Nanobody designs against a gamma-glutamylcyclotransferase AIG2-like domain-containing protein from Micrococcales

Target sequence: MTRPEERHVERIFSFGTLQDPVVQASLFGRPLVARADSLHGWALRDIRIDDAEVVALSGLDMHPALVETGSTQDVVCGAILEVTPKELVDADVYERRTFHRISVVLESGTRAWAYVPSS

Starting nanobody, numbered sequentially along the chain: QVQLQESGGGLVQAGGSLRLSCKASGILLSSYLTTWYRQAPGKERELVALILPSGSTNTVDSVKGRFTISRDNVQNTVYLEMNNLKPEDTAVYYCNANRPLAGVRYWGQGTQVTVSS

Modelled complex:
């Protein structure tokens, strides 16, 4: 019998630089187990970030972010990264309140966390 | 819109130094993971150095001890100080700002660094 926190694996879907082992080592102290996957029904869209500090710098602050479209023709390609529950909490801290995670089902049928705008 | 503007590249003799700058508008670099990448002709783009929102930094082994990344929050600018340059450092250097967990990223247009022997 194994303790849940020692054996439990969380999964993050990443379509960006988190797939780079150097980035992983800088954030988590280690490279992560990764495998390719895709997210259907979502697209990358520019959205306005409602952060007064960022908006004041530019007057407009637009970021590409995952947006649910509902169209099966929209696909975001990326990878599943395996993390511990503690590392998942650390990831939430890095995103602070700008992005939060939701559970999604990827093309492979695997459930993973994806970070989306907090609104 | 968001713009990252690299500058400071040029031609330099081996053993010399350059400082690259990446000035941002439309975002605060203190809220992003900022990364310098480089791409030599015929090669894939490779990560060189990064700085976290916290100010913590990392550099790849091939440039460790020679390159230093830093950030000026007042100027909203990230720097790459490159010392003891070698011909193998010749590349186009790109600034990238991203949130790796959310996948949000922006690229600059790049600045050429050429190191002659």
């Amino acid at each position: 019998m194994t303790r849940p926190e020692e054996r439990h694996v969380e999964r993050i879907f990443s379509f960006g630089t988190l797939q780079d082992p150097v980035v992983q080592a800088s954030l988590f102290g280690r490279p992560l187990v990764a495998r390719a996957d895709s997210l259907h029904g979502w697209a990358l869209r520019d959205i306005r970030i409602d952060d007064a500090e960022v908006v004041a710098l530019s007057g407009l602050d637009m970021h590409p972010a995952l947006v649910e479209t509902g169209s099966t023709q929209d696909v975001v390609c990326g990878a599943i990264l395996e993390v511990t529950p503690k590392e998942l909490v650390d990831a939430d801290v890095y995103e602070r309140r700008t992005f939060h995670r939701i559970s999604v089902v990827l093309e492979s049928g695997t459930r993973a966390w994806a970070y989306v705008p907090s609104s | 819109q968001v713009q990252l503007q690299e500058s400071g590249g040029g031609l330099v003799q081996a053993g010399g130094s350059l400082r690259l700058s990446c000035k941002a508008s439309g975002i605060l670099l203190s809220s992003y993971l900022t990364t310098w990448y480089r791409q030599a002709p015929g090669k894939e783009r490779e990560l060189v150095a990064l700085i976290l929102p916290s100010g913590s930094t990392n550099t790849v082994d091939s440039v460790k001890g020679r390159f230093t990344i830093s950030r000026d929050n007042v100027q909203n600018t990230v720097y790459l100080e490159m010392n003891n340059l070698k011909p193998e450092d010749t590349a186009v250097y790109y600034c990238n700002a991203n949130r790796p967990l959310a996948g949000v990223r922006y690229w600059g247009q790049g600045t050429q660094v050429t190191v002659s022997s």

All structures and outcomes here were computed rather than measured, with each design judged at its predicted binding interface.

The first design changed Asn58 to Asp in CDR2 and scored below the starting nanobody, which remained the incumbent. Asn58 had hydrogen-bonded to Ser26 on a target helix, whereas the Asp variant could not be placed with confidence. Aspartate keeps the shape but loses the amide donor and adds a charge, either of which may have suited this spot poorly.

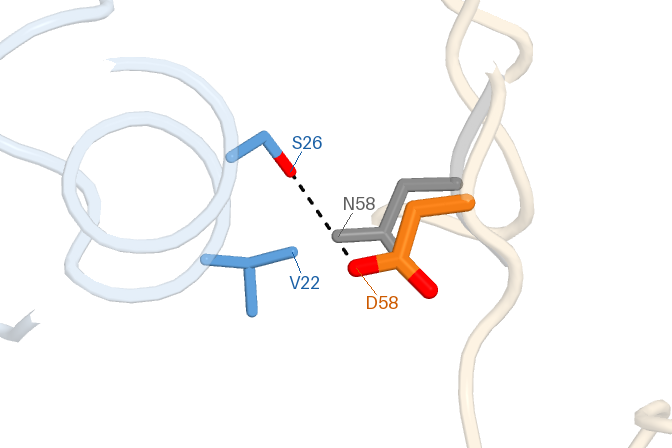
Asn58 to Asp beside target Val22 and Ser26, with the old side chain gray, the new one orange and the target's residues blue. Each close-up shows one of several predicted models, with close polar atoms joined by dashes; only those that persist from model to model count as bonds in the text.

Changing Gly26 to Ala in CDR1 and Leu50 to Asn in CDR2 gave a poorer predicted binder, with no reliable pose. Gly26 had only grazed the target, while Leu50 had rested against target Val22, Val23 and Ser26. A polar amide is a poor partner for two valines, although the alanine could also have contributed.

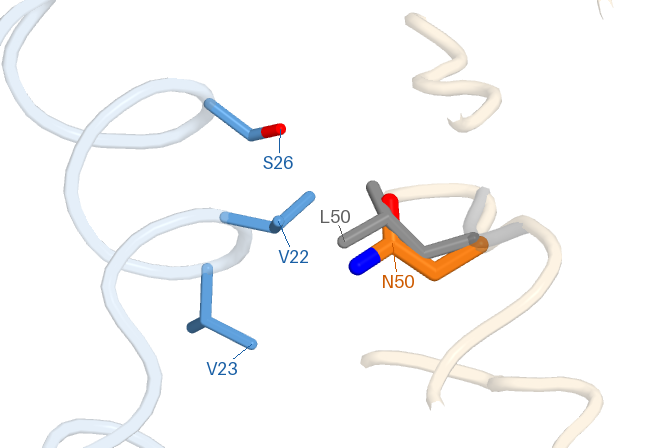
Leu50 to Asn, laid onto the earlier pose, with target Val22, Val23 and Ser26.

Ala102 to Ser, in CDR3, came out ahead in the prediction and became the incumbent. Serine kept alanine's backbone hydrogen bond to target Glu95 and its contact with target Phe99, and its hydroxyl added a bond to Glu95. The binder's Arg99 lost its salt bridge to that glutamate, so a small neutral donor apparently served well enough to offset the loss.

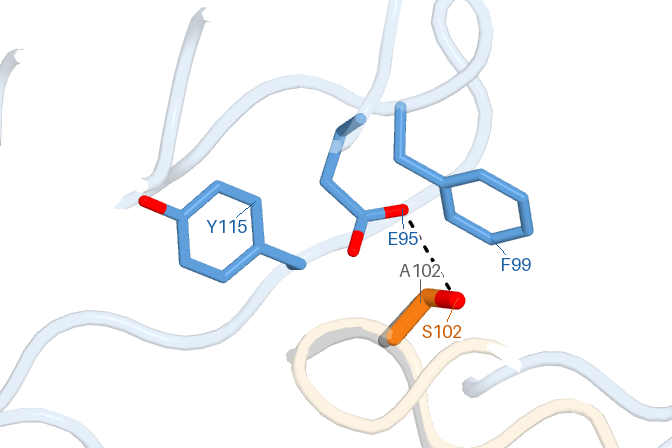
Ala102 to Ser with target Glu95, Phe99 and Tyr115.

Tyr32 to His, in CDR1, scored far below the incumbent. The tyrosine had only brushed target Val54 and Asp61, yet with histidine the binding position became uncertain. Such light contacts did not explain so large a drop.

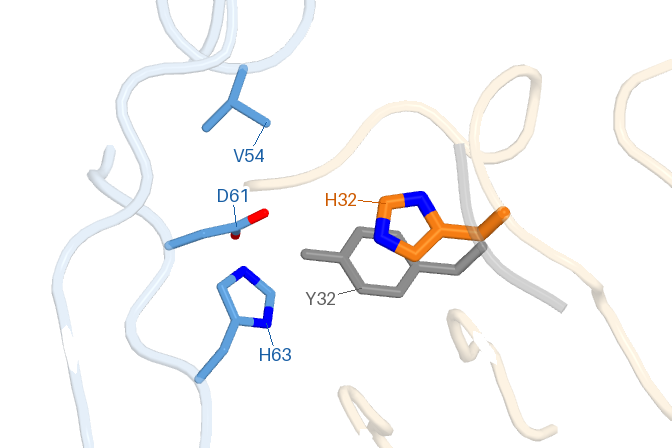
Tyr32 to His with target Val54, Asp61 and His63.

The change of Asn98 to Arg in CDR3 was computed to be strongly unfavorable. Asn98 had sat against target Thr17 and hydrogen-bonded to it, and the arginine variant yielded no dependable complex. A long, charged side chain was probably hard to accommodate where a compact amide had fitted.

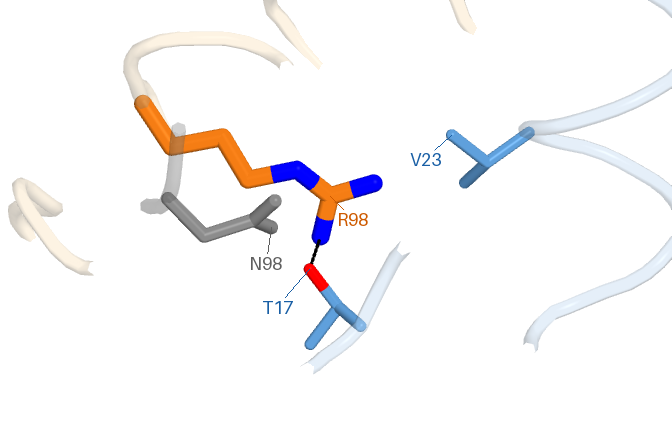
Asn98 to Arg with target Thr17 and Val23.

Three CDR2 changes together, Leu50 to Gly, Pro53 to Tyr and Asn58 to Leu, were far inferior by the score and left the pose unresolved. They removed the leucine side chain from target Val22, Val23 and Ser26, took away the amide that bonded to Ser26, and replaced a proline that had no steady target contact. Weakening the hold on this helix was a plausible cause, but no single change could be blamed.

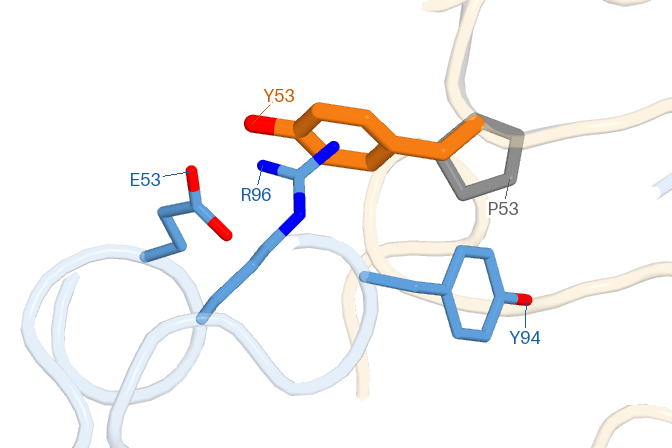
Pro53 to Tyr, laid onto the earlier pose, with target Glu53, Tyr94 and Arg96.

Tyr106 to Arg, in CDR3, scored above the incumbent and was carried forward. Tyrosine had lain against target His63 and hydrogen-bonded to it; arginine instead formed a salt bridge with target Asp46 and touched Pro64. The binder's Gly103 gained backbone hydrogen bonding to target Thr17 and its Arg99 reached target Phe99, while Pro100 and Val104 gave up some contacts. The benefit may have come from both the charge pair and the resettled loop.

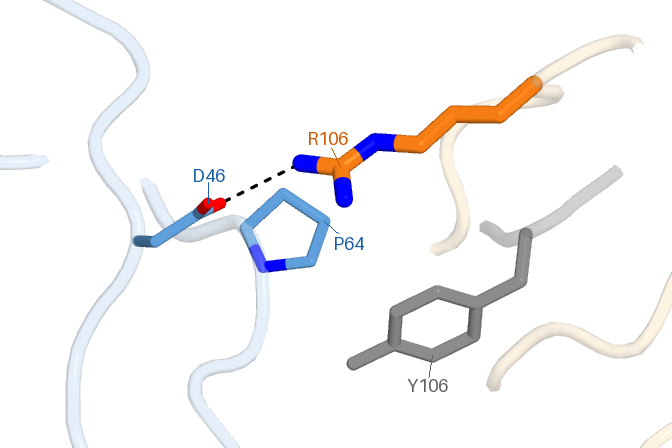
Tyr106 to Arg, with the old binder laid onto the new pose, beside target Asp46 and Pro64.

A design combining Ser54 to Asp in CDR2 with Pro100 to Phe and Leu101 to Gln in CDR3 came out far behind. Position 54 made no steady contact before or after, and Phe100 kept proline's contacts with target Leu27 and Tyr94 while adding others. Leu101, however, had nestled among target Leu18, Ala91, Tyr94, Glu95 and Tyr115, and glutamine only skimmed the site. The backbone bonds from binder positions 101 and 102 to Glu95 also disappeared. Putting a polar group in this largely hydrophobic pocket was the likeliest problem, though it was not tested alone.

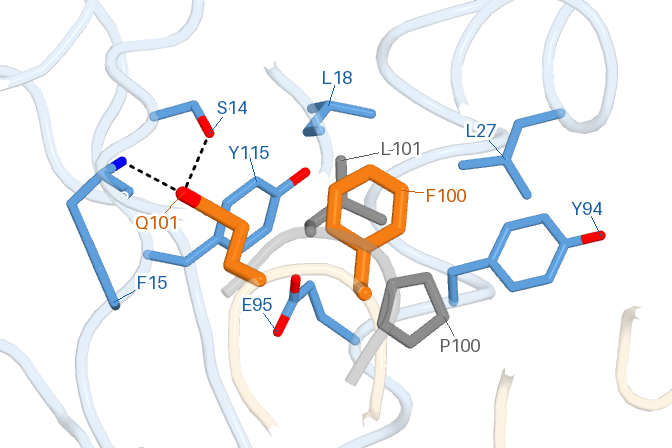
Leu101 to Gln and Pro100 to Phe with target Leu18, Leu27, Tyr94, Glu95 and Tyr115.

Val104 to Leu, in CDR3, made a much poorer predicted binder. Valine had fitted against target Phe15 and Pro64, and the leucine variant had no trustworthy placement. In this arrangement of the loop there may have been no room for a longer side chain.

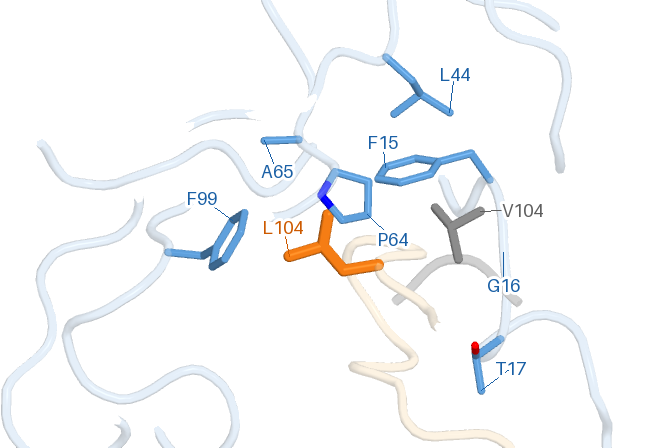
Val104 to Leu, laid onto the earlier pose, with target Phe15, Pro64 and Phe99.

The next design paired Val104 to Leu with Arg99 to Tyr and Arg106 back to Tyr, and it was superior by the score, so all three changes were kept. The pose shifted. Where Arg99 had touched target Thr98 and Phe99, Tyr99 also covered Asp51, Glu95 and Arg96 and hydrogen-bonded to Asp51. Leu104 now lay against target Asp51, His63 and Phe99, and Tyr106 traded the Asp46 salt bridge for a hydrogen bond to Asp51 and contact with Asp61 and His63.

Elsewhere, the binder's Val2 and Ile27 met target Val54, its Gly26 bonded backbone to backbone with target Val55, and its Asn98 lost the bond to Thr17. Since Leu104 had scored so poorly alone, its value evidently depended on its neighbors, which probably gave it a different surface to occupy.

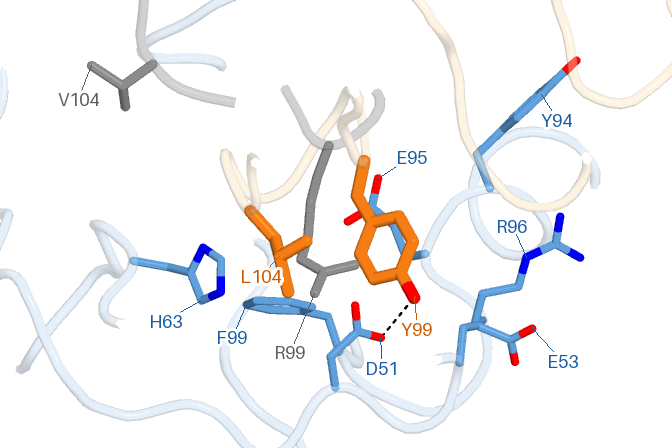
Arg99 to Tyr and Val104 to Leu with target Asp51, His63, Glu95, Arg96 and Phe99.

Ile27 to Val in CDR1, together with Gly103 to Phe in CDR3, scored far below the new incumbent and gave no convincing pose. Ile27 had contacted target Val54, and Gly103 had lain just within reach of target Phe15 and Pro64. A large ring in place of glycine could have crowded the site or distorted the loop, but its effect could not be separated from that of the shorter valine.

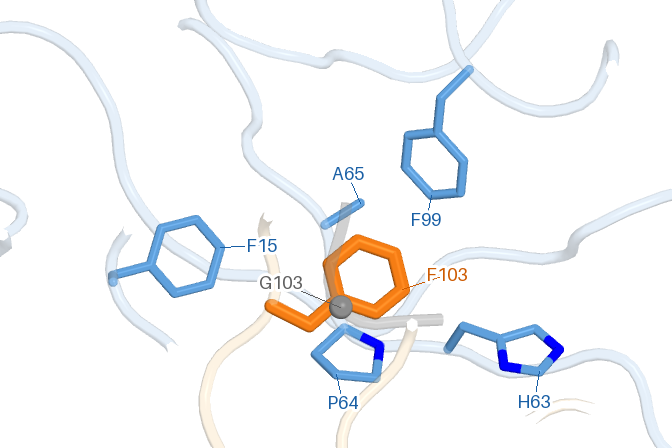
Gly103 to Phe with target Phe15, His63 and Pro64.

Asn58 to Ile with Leu101 to Phe was computed to be highly unfavorable. Ile58 touched target Ala25 and Ser26 but lacked asparagine's hydrogen bond to Ser26 and its contact with Val22. Phe101 kept all of leucine's partners and added target Leu27, Phe28 and Tyr94. The wider contact did not produce a better design, perhaps because the ring strained the pocket or because the lost hydrogen bond outweighed it.

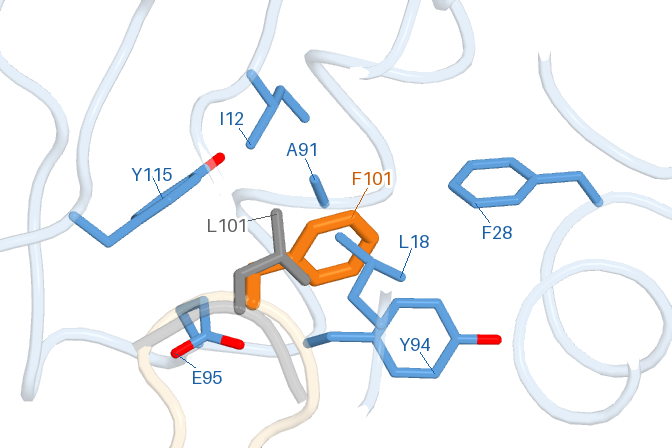
Leu101 to Phe with target Ile12, Leu18, Phe28, Ala91, Tyr94, Glu95 and Tyr115.

Tyr99 to Trp came out well behind in the prediction. Tryptophan retained only target Thr98 and Phe99, losing the hydrogen bond to Asp51 and the contacts with Glu95 and Arg96. The binder's Tyr32 also lost its bond to Asp51, and Gly26 its bond to target Val55. Aromatic character alone seemed insufficient, with the size and hydroxyl of tyrosine probably both mattering.

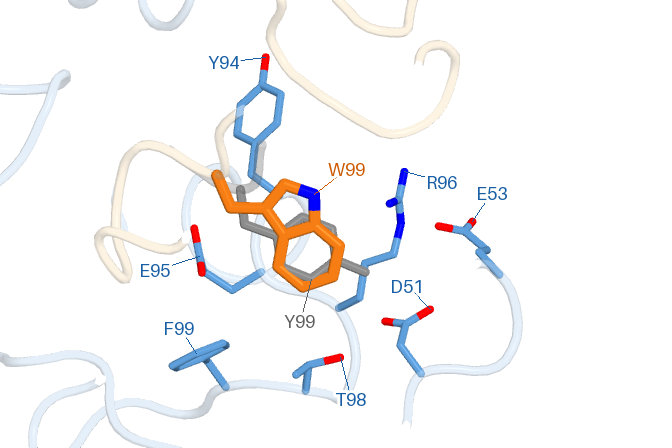
Tyr99 to Trp with target Asp51, Glu95, Arg96, Thr98 and Phe99.

Leu52 to Ile in CDR2, with Arg105 to Ala in CDR3, gave a better predicted binder that became the incumbent. Isoleucine touched target Ser26 just as leucine had. Arg105 had made a backbone hydrogen bond to target His63 and contacted Pro64, whereas alanine hardly reached His63, and the binder's Tyr106 lost contact with target Asp61. The contacts did not account for the gain, and neither change was tried separately.

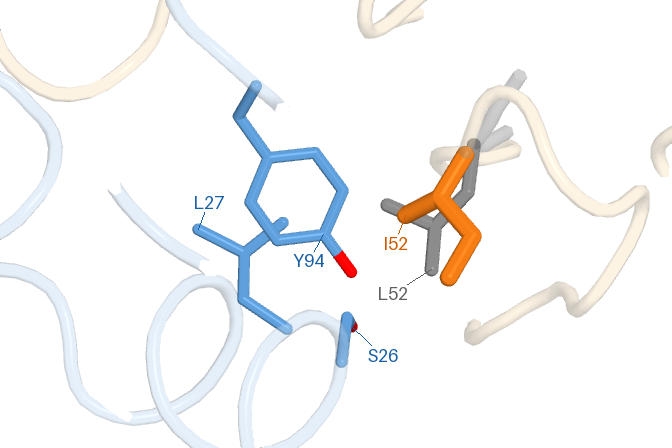
Leu52 to Ile with target Ser26, Leu27 and Tyr94.

Tyr32 to Phe with Asn58 to Ser was inferior by the score. Without the hydroxyl, position 32 lost its hydrogen bond to target Asp51 and most of its contact with Glu53, and the binder's Leu104 and Tyr106 let go of Asp51 too. Ser58 still bonded to target Ser26 but no longer reached Val22. Either the loosening around Asp51 or the smaller residue at 58 could have been responsible.

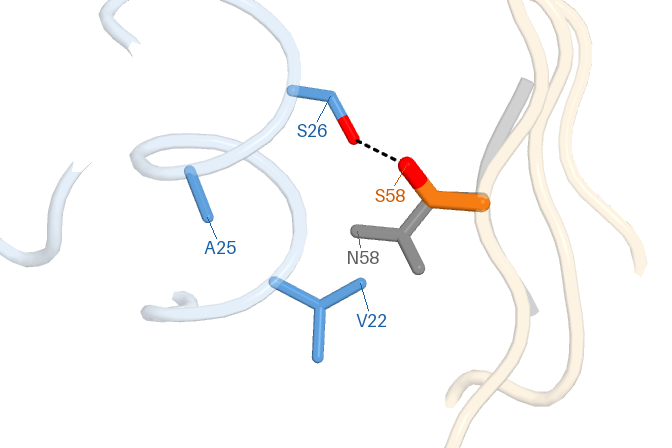
Asn58 to Ser with target Val22, Ala25 and Ser26.

Changing Asn58 to Leu, Tyr99 to Leu and Tyr106 to Asn produced a far poorer predicted binder whose position could not be established. All three original side chains had made hydrogen bonds: Asn58 to target Ser26, Tyr99 to target Asp51 and Thr98, and Tyr106 to Asp51. Leucine side chains cannot make such bonds, and asparagine has much less reach than tyrosine, so the losses probably compounded.

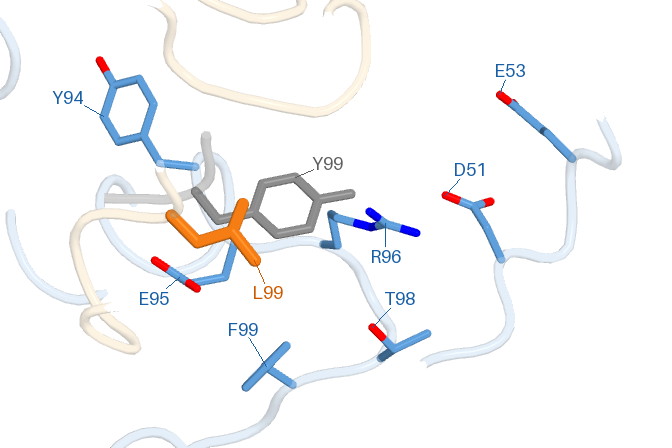
Tyr99 to Leu with target Asp51, Glu95, Arg96, Thr98 and Phe99.

Returning Tyr99 to Arg scored far below the incumbent. Arginine formed a salt bridge with target Asp51, but it left Thr98 and Phe99 and brought its positive charge close to target Arg96. The binder's Leu104 and Tyr106 lost Asp51, and its Ser31 lost a backbone bond to Arg96. Arginine had been tolerated in the earlier pose, but here a neutral ring appeared better suited to lying among both acidic and basic residues.

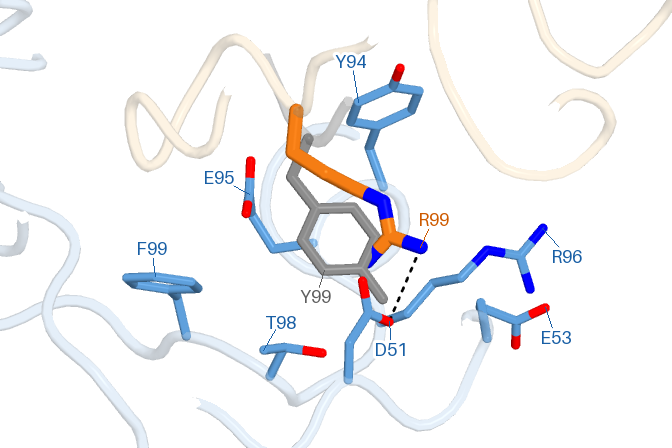
Tyr99 to Arg with target Asp51, Tyr94, Glu95, Arg96 and Phe99.

Leu50 to Ser was computed to be strongly unfavorable, and no credible pose emerged. Serine is too small and polar to reproduce leucine's cover of target Val22, Val23 and Ser26. This lone change supported the inference, suggested by the designs carrying Asn and Gly here, that position 50 needed hydrophobic bulk.

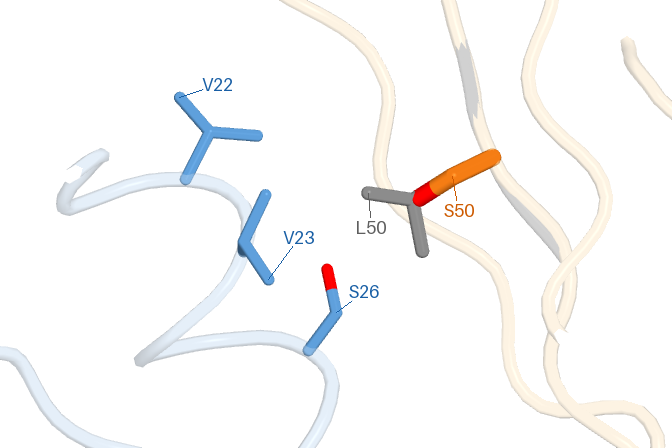
Leu50 to Ser, laid onto the earlier pose, with target Val22, Val23 and Ser26.

The best design overall carried Leu52 to Ile, Arg99 to Tyr, Ala102 to Ser, Val104 to Leu and Arg105 to Ala. It scored far above the starting nanobody, and its interface was predicted with confidence.

Final sequence: QVQLQESGGGLVQAGGSLRLSCKASGILLSSYLTTWYRQAPGKERELVALIIPSGSTNTVDSVKGRFTISRDNVQNTVYLEMNNLKPEDTAVYYCNANYPLSGLAYWGQGTQVTVSS

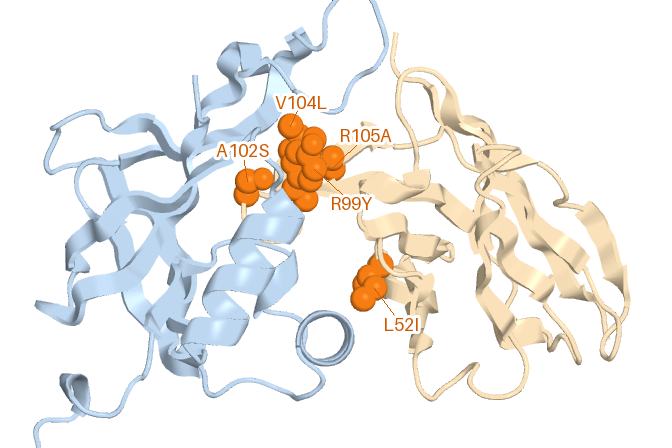
The whole final complex, with the target pale blue, the binder pale orange and the side chains that differ from the start as orange spheres.

Against this target, the predictions favored a binder that held three areas. On the target helix bearing Val22, Val23 and Ser26, they favored hydrophobic Leu50 and the neutral amide of Asn58. At the target pocket lined by Ile12, Leu18, Ala91 and Tyr115, they favored aliphatic Leu101, with the small donor Ser102 bonding to target Glu95 beside it. Around target Asp51, they favored tyrosines at binder positions 32, 99 and 106, each supplying a hydrogen bond, with Tyr99 also spanning target Glu95, Arg96, Thr98 and Phe99. Leu104 was favored only in the company of Tyr99 and Tyr106.

The predictions argued against small or polar residues at binder position 50, Asp at 58, His at 32, Arg at 98, and Trp or Arg at 99 once the tyrosines had gathered around Asp51. Hydrophobic residues at 58, Gln or Phe at 101 and Phe at 103 also appeared only in poorer designs, though always alongside other changes. Overall, the predictions favored closely fitting hydrophobic side chains and well-placed neutral hydrogen-bond donors, and neither extra bulk nor a new salt bridge was enough to ensure a better design.